Biochemist: The target is a RelE/ParE family toxin from a type II toxin-antitoxin system of Flavobacteriaceae, possibly just one domain: MVKLQVVWSDNSLFQLKDSLEYLKEKSPKSAFKVKSALLKTAKDLSKNSETYAFDRFRKDNDGSFRSFEKYSFRVTYQIKDMQVLILRVRHTSREPLED

The starting binder is an antibody Fv, numbered sequentially along each chain: VH: EVQLLESGGGLVQPGGSLRLSCAASGFTFSDGYMMWVRQAPGKGLEWVSGIANPVDNPVYADSVKGRFTISRDNSKNTLYLQMNSLRAEDTAVYYCAYMRLSFRYPSGLDIWGQGTMVTVSS VL: DIQMTQSPSTLSASVGDRVTITCRASQSVSIFLAWYQQKPGKAPKLLIYKASNLQSGVPSRFSGSGSGTEFTLTISSLQPDDFATYYCQQGYSLYTFGQGTKVEIK

Backbone model:
Amino acid sequence: MVKLQVVWSDNSLFQLKDSLEYLKEKSPKSAFKVKSALLKTAKDLSKNSETYAFDRFRKDNDGSFRSFEKYSFRVTYQIKDMQVLILRVRHTSREPLED
Amino acid sequence: EVQLLESGGGLVQPGGSLRLSCAASGFTFSDGYMMWVRQAPGKGLEWVSGIANPVDNPVYADSVKGRFTISRDNSKNTLYLQMNSLRAEDTAVYYCAYMRLSFRYPSGLDIWGQGTMVTVSS
Amino acid sequence: DIQMTQSPSTLSASVGDRVTITCRASQSVSIFLAWYQQKPGKAPKLLIYKASNLQSGVPSRFSGSGSGTEFTLTISSLQPDDFATYYCQQGYSLYTFGQGTKVEIK
């Protein structure tokens, strides 16, 4: 019943746009497929935010920082204040990052 | 050259509805994050709602959630705000604003319209 | 929501004065903070983005600093064109503006 609001931070919106533009240059068909999967998975976090593993690349993780991976892109988010905050979108070949 | 133009404001009674439009020209609308920001007479700025391509996931301030619906039509380069169940405290100038989503541009609302006035009064 | 509190609410100053406006966030917003200038009857204008980056076309007398919960906008030598209201805005989680700081002629 409780549905959390999914919010994209400015940083994550920037990274998503950049990642999709990069992929579109290599394969427009793959870019569409990846976009659809990332957006659907992120949207579903409104109801299943605790489905995915803790983000082990985040030090000081109290269990609220989690990530999912689709098509070699990892999306990192935080569950806080009745919302899911999308923090980062990165290609897995460019990990780890510290924030 | 680069322009946002709001329309659809006016006088409406409490409980009524209005639909605001914001037409963009001179830039690629689908590349960024579109927002509605309002300002009650003599008061400060208040963020109302936003929607970004590619995420197409509308978000709302608590004060309007459930009453307002943001949408956009990228083929028409137009942003909309459907406002239902209007209250006196919704009286404000409503601005359309835009943030480009690219490392080549500032990460802030750098394009604004002139605003459209919404008055909710008996 | 993340609350943004500006101080002072109103500031009287003379041309040539150094002006400092503070913005405090109720929780960390990292560097995702912007500053805007608004003149009566006009839409806001972006001055500073990501806490300290000067927007194109904004005079170099404007500067921003800070991270986390405390941010500062500074005008090194106030000019007649700078009498306006200034707002901070966070973009870390949703968007919230400070209540504004009106800079008036003394």

How does it sit?

Structural biologist: All structures here are modeled, so every effect on binding is a prediction, not a measurement. The VH loops cover a helical face bearing target L13, F14 and K17, and reach the strand from Q5 to W8. VL CDR3 lies against target strand residues V7, Q83, L85 and L87, and hydrogen-bonds to target D10.

Biochemist: The first trial is VL S93->D. The serine hydrogen-bonds to target Q83 and rests on L85. Is binding lower or higher afterward?

Structural biologist: Much lower, by prediction, so the starting design remains the running best. No reliable pose emerges. Losing the hydroxyl and adding an uncompensated charge may be responsible.

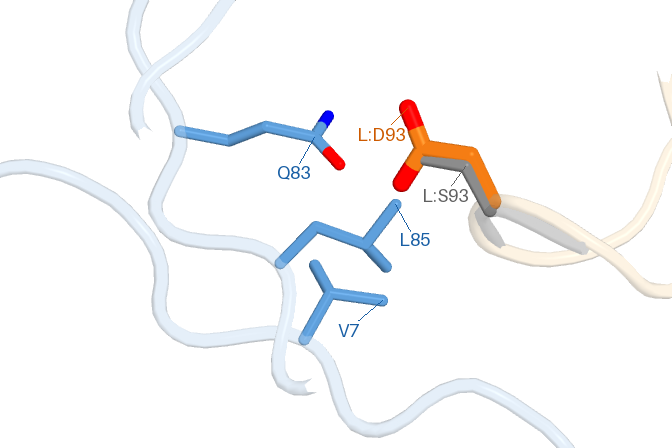
VL S93->D laid onto the earlier pose near target V7, Q83 and L85, with the old side chain gray, the new one orange and target residues blue. Only one of the repeated predictions is pictured each time, with dashes for its possible hydrogen bonds; the text counts only contacts that most of the models share.

Biochemist: VL L94 sits against target V7. Does L94->V leave binding intact?

Structural biologist: Yes, essentially untouched in the model, and the leucine stays. Valine still reaches V7, so a smaller hydrophobe seems sufficient. Meanwhile, VH L101 takes over from VH F103 against target F14.

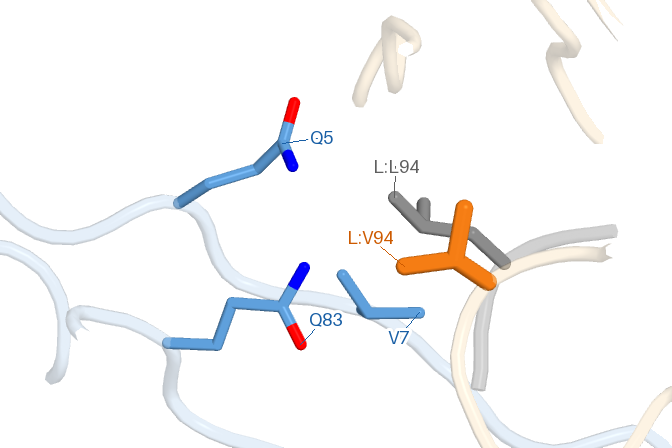
VL L94->V with target Q5, V7 and Q83.

Biochemist: Back to the serine beside target Q83 and L85. How would binding shift with VL S93->V?

Structural biologist: It would likely weaken, so we keep serine. The pose is uncertain, but valine cannot make the side-chain hydrogen bond to Q83, and apparently offers nothing to compensate.

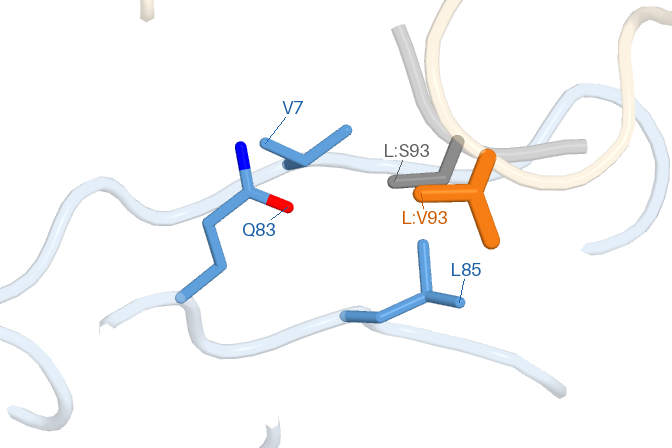
VL S93->V with target V7, Q83 and L85.

Biochemist: VH N57 hydrogen-bonds to the backbone of target V6, and VH L101 lies on target L13 and K17. Is the binder improved by VH N57->I/L101->Y?

Structural biologist: It appears not; predicted binding worsens sharply, and the pair is dropped. There is no trustworthy pose. Isoleucine gives up a hydrogen bond and tyrosine may crowd the helix, but neither can be blamed alone.

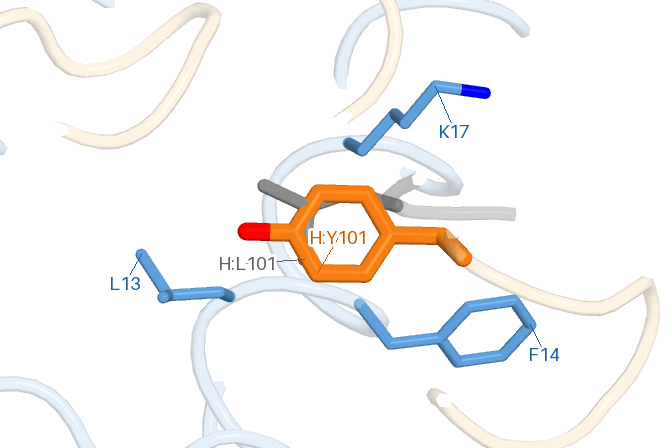
VH L101->Y with target L13, F14 and K17.

Biochemist: VH P54 only grazes target L16, K35 and L39. Is P54->I bad news for binding?

Structural biologist: No, the prediction is good news, and this becomes the running best. Isoleucine settles against target L16, K17 and L20, probably burying hydrophobic surface that proline cannot reach. The gain comes despite VH V59 and Y60 losing touch with target Q5 in this model.

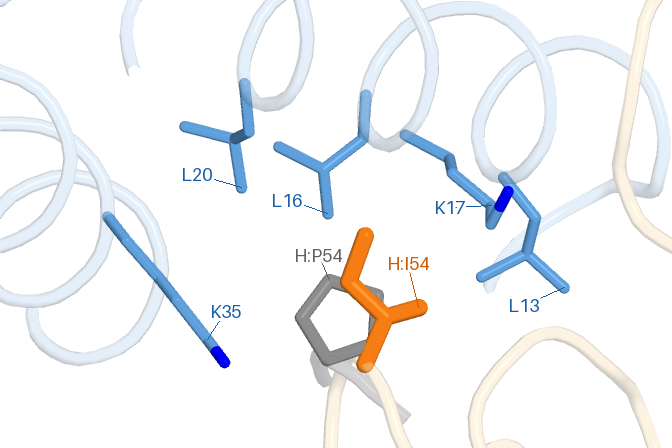
VH P54->I with target L13, L16, K17, L20 and K35.

Biochemist: Consider VH D31->T/VL F32->Y. The aspartate lies against target K17, close to the like charge of E21, and the phenylalanine rests on target N11. Does the pair raise, lower or preserve binding?

Structural biologist: It is predicted to preserve it, and neither replacement is kept. Tyrosine adds a hydrogen bond to N11, while threonine removes the charge near E21 but hardly reaches K17. These effects could cancel, or each could be small.

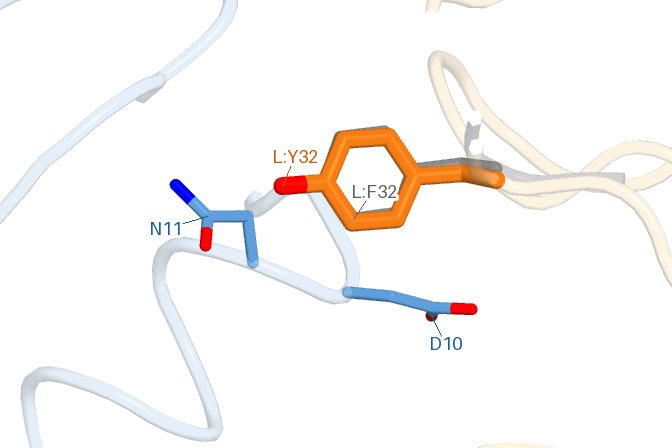
VL F32->Y with target D10 and N11.

Biochemist: VH V55 nestles among target W8, L13 and L39. Is binding lower or higher after V55->W?

Structural biologist: Lower in the model, so valine stays. Tryptophan touches W8 and L39 but loses L13. VH A52 also loses target L13, and VH I54 loses target K17, suggesting that the large ring pushes the loop off the helix.

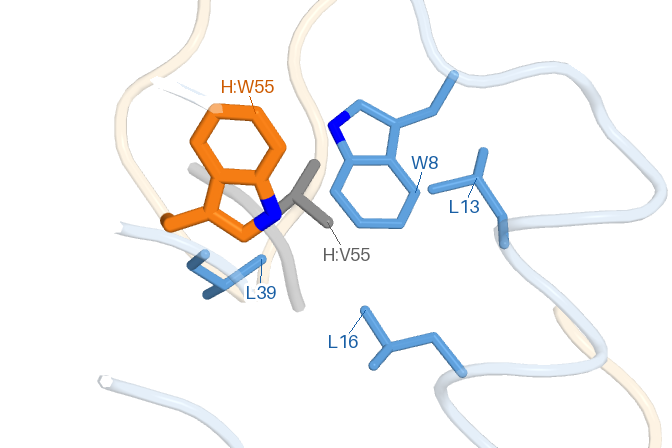
VH V55->W with target W8, L13, L16 and L39.

Biochemist: At that same valine, against target W8, L13 and L39, does VH V55->K leave binding intact?

Structural biologist: No, it is predicted to impair binding severely, and is discarded. No dependable pose forms. Burying a charge among hydrophobic residues is probably costly, so this spot seems to need something both compact and nonpolar.

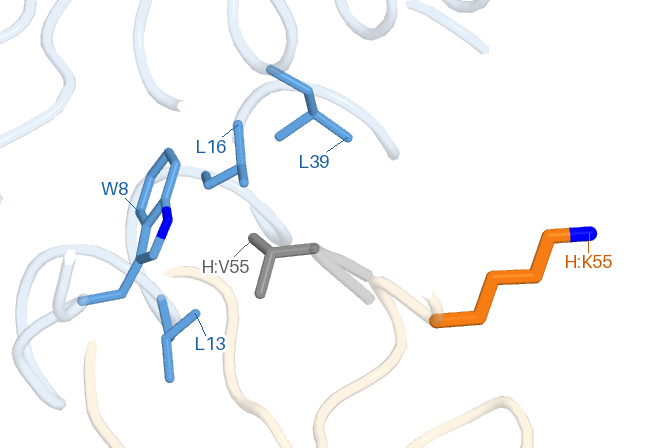
VH V55->K laid onto the earlier pose near target W8, L13, L16 and L39.

Biochemist: VL S30, in CDR1, has no stable contact with the target. How would binding shift with S30->E?

Structural biologist: It would probably strengthen, and the glutamate joins VH I54 in the running best. It makes no lasting contact either, so contacts don't explain the gain. Longer-range attraction to this lysine-rich target is only a guess.

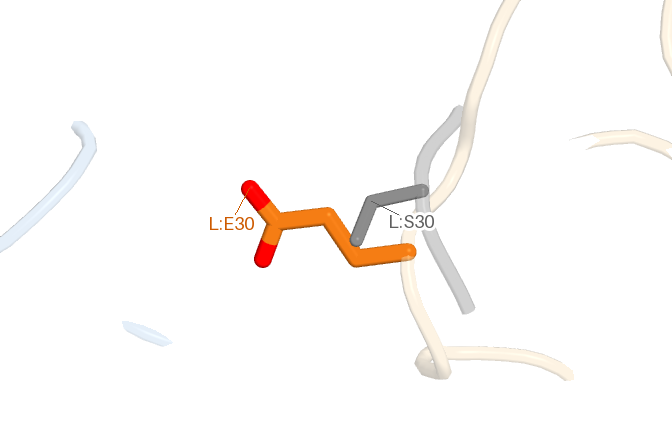
VL S30->E, with no target residue close enough to draw.

Biochemist: VL S93 still hydrogen-bonds to target Q83 and touches L85, while VL Y95 lies against target D10 and hydrogen-bonds to it. Is the binder improved by VL S93->D/Y95->K?

Structural biologist: It appears so in the prediction, and both enter the running best. VL D93 forms a salt bridge with target K80 while still touching L85, and VL K95 forms one with target D10. VH V59 also gains contact with target V7.

The same aspartate fared very poorly alone. The lysine may balance its charge and steady the loop, but the design has also acquired VH I54 and VL E30 since then, and the lysine is never tested alone. The credit belongs to the pair in this setting.

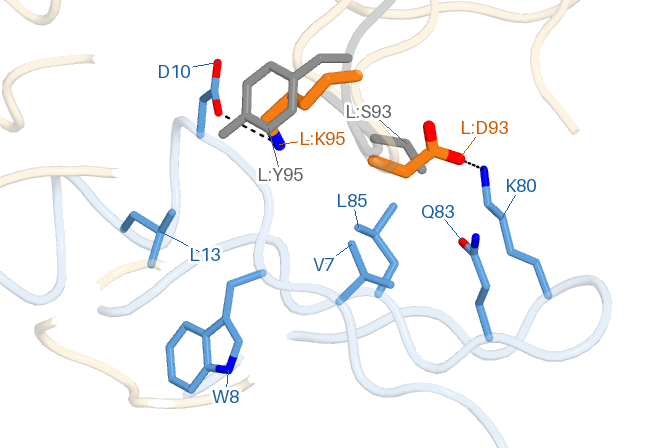
VL S93->D/Y95->K with target V7, W8, D10, L13, K80, Q83 and L85.

Biochemist: VH Y105, in CDR3, makes no consistent target contact. Is Y105->D bad news?

Structural biologist: Neither good nor bad, according to the model, so tyrosine stays. Aspartate also remains clear of the target. Evidently, added negative charge does not help just anywhere.

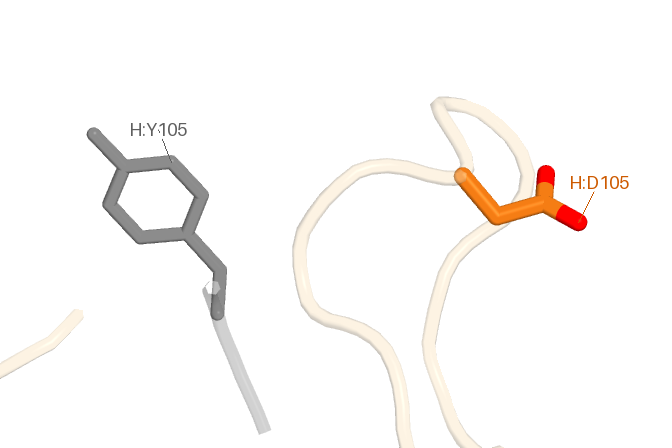
VH Y105->D with the old binder laid onto the new pose, and no target residue close enough to draw.

Biochemist: Consider VH N53->L, at a CDR2 position with no regular hold on the target. Does it raise, lower or preserve binding?

Structural biologist: It preserves predicted binding and is not adopted. Leucine finds no partner either, which may be why it does not help as its neighbor VH I54 does. A hydrogen bond from VL Q27 to target K80 appears without evident benefit.

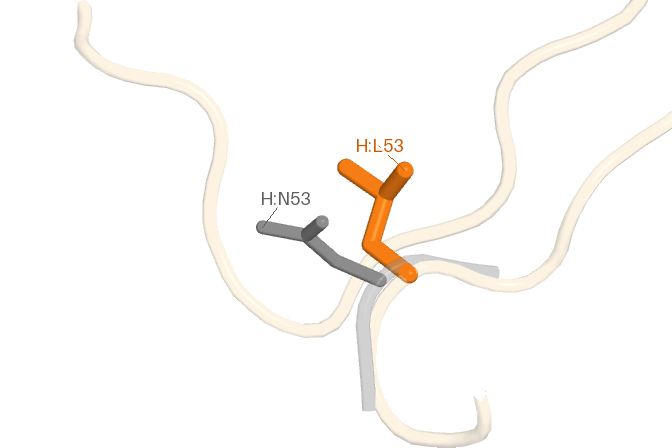
VH N53->L, with no target residue close enough to draw.

Biochemist: VH L109 also lacks a lasting target contact. Is binding lower or higher after L109->M?

Structural biologist: Neither; the prediction is essentially the same, and leucine remains. Methionine stays off the target too, as one might expect of a conservative replacement outside the interface.

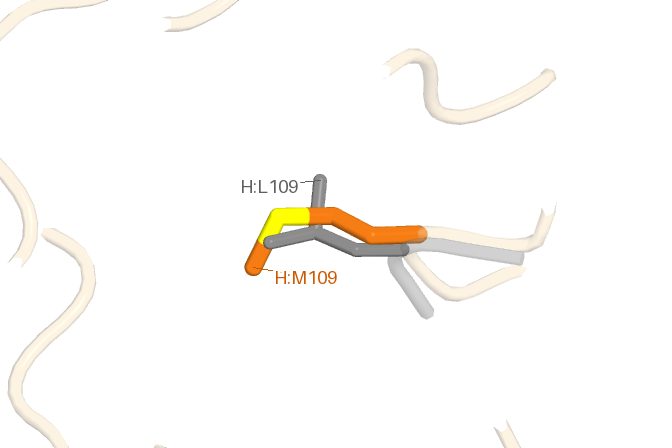
VH L109->M, with no target residue close enough to draw.

Biochemist: VH P106 does not reliably touch the target. Does P106->W leave binding intact?

Structural biologist: Yes, it is predicted to be essentially untouched, so we keep proline. Tryptophan reaches target D10 and F14, and VH F103 meets target E21. However, VH I54 loses target L20, and VH D31 approaches the like charge of E21. The gains and losses may offset each other.

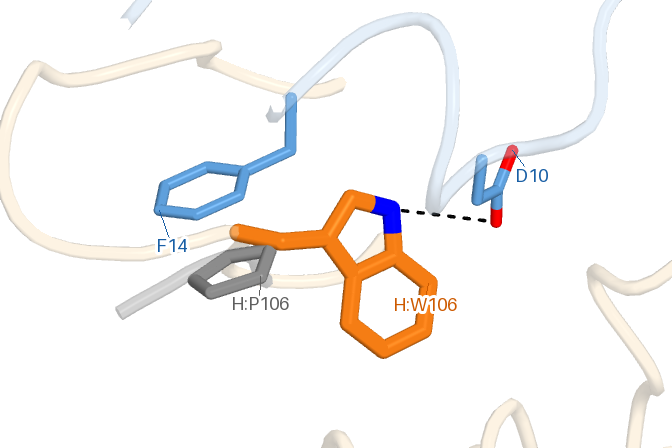
VH P106->W with target D10 and F14.

Biochemist: VH F103 now rests on target D18. How would binding shift with F103->G?

Structural biologist: It would probably not shift, and the running best is unchanged. Glycine merely brushes target F14, and VH I54 again loses target L20. The ring seems to contribute little.

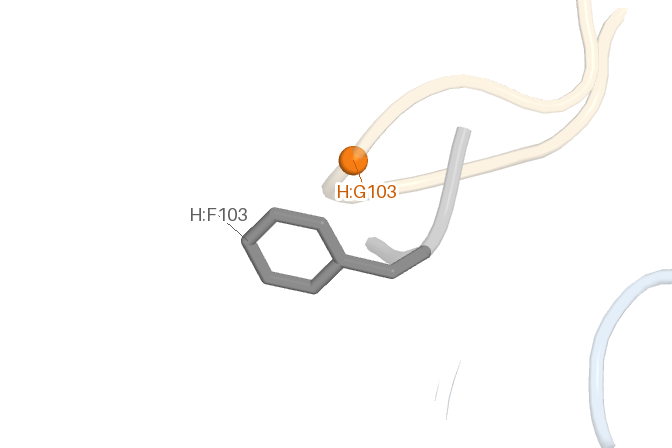
VH F103->G with the old binder laid onto the new pose, and no target residue close enough to draw.

Biochemist: VH Y33 lies on target L13, and VH N57 hydrogen-bonds to the backbone of target V6. Is the binder improved by VH Y33->Q/N57->I?

Structural biologist: It appears not; predicted binding hardly changes, and the pair is not kept. Glutamine retains L13 and hydrogen-bonds to target D10, while isoleucine trades the backbone bond for packing against target V6 and K43. VH I54 loses target L20, and VH D31 nears target E21. Isoleucine at VH 57 is thus tolerable here, which casts suspicion on VH L101->Y in the earlier pair, although the backgrounds differ.

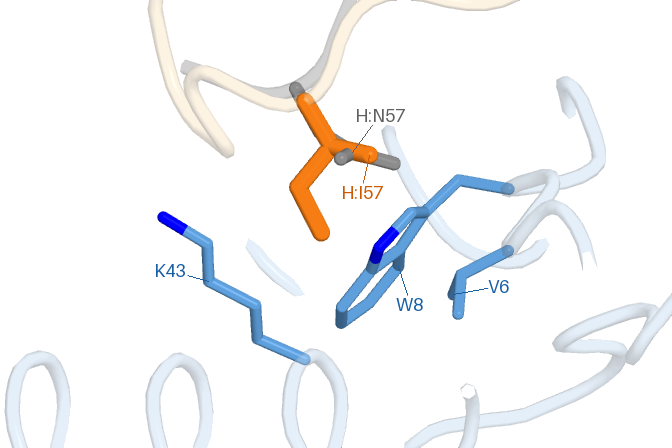
VH N57->I with target V6, W8 and K43.

Biochemist: Which design is best overall?

Structural biologist: The one carrying VH P54->I and VL S30->E/S93->D/Y95->K. Its predicted binding is far better than the start's, with moderate confidence in the interface. Its sequence is: VH: EVQLLESGGGLVQPGGSLRLSCAASGFTFSDGYMMWVRQAPGKGLEWVSGIANIVDNPVYADSVKGRFTISRDNSKNTLYLQMNSLRAEDTAVYYCAYMRLSFRYPSGLDIWGQGTMVTVSS VL: DIQMTQSPSTLSASVGDRVTITCRASQSVEIFLAWYQQKPGKAPKLLIYKASNLQSGVPSRFSGSGSGTEFTLTISSLQPDDFATYYCQQGYDLKTFGQGTKVEIK

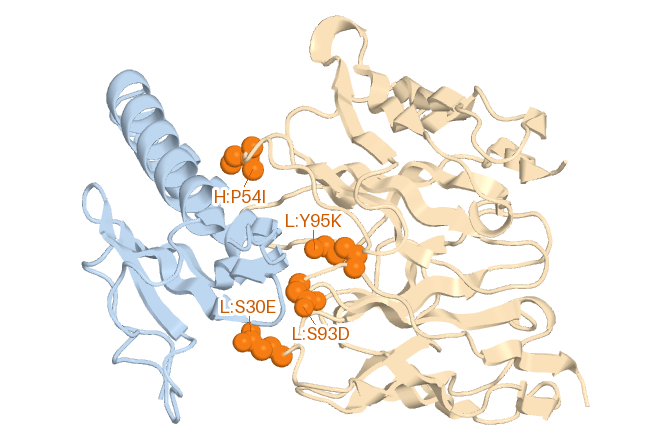
The final complex, with the target pale blue, the binder pale orange and side chains that differ from the start as orange spheres.

Biochemist: What does this target want from a binder?

Structural biologist: The predictions favor modestly sized hydrophobes in VH CDR2: isoleucine at 54 against target L16, K17 and L20, and valine at 55 against target W8, L13 and L39. In VL CDR3 they favor complementary charges introduced together, with D93 facing target K80 and K95 facing target D10. VL E30 is also favored, for unclear reasons.

Around these, the final model has VH Y33, A52 and L101 on target L13, VL Y92 on target L85 and L87, and VL L94 on target V7, where valine also serves. The backbone of VL G91 hydrogen-bonds to target D10, and VH N57 and Y60 hydrogen-bond to the target's first strand.

The predictions argue against great bulk or positive charge at VH 55, valine or an unaccompanied aspartate at VL 93, and the VH N57->I/L101->Y combination. The VH CDR3 replacements at 103, 105, 106 and 109 offer no predicted gain, even when they add contacts.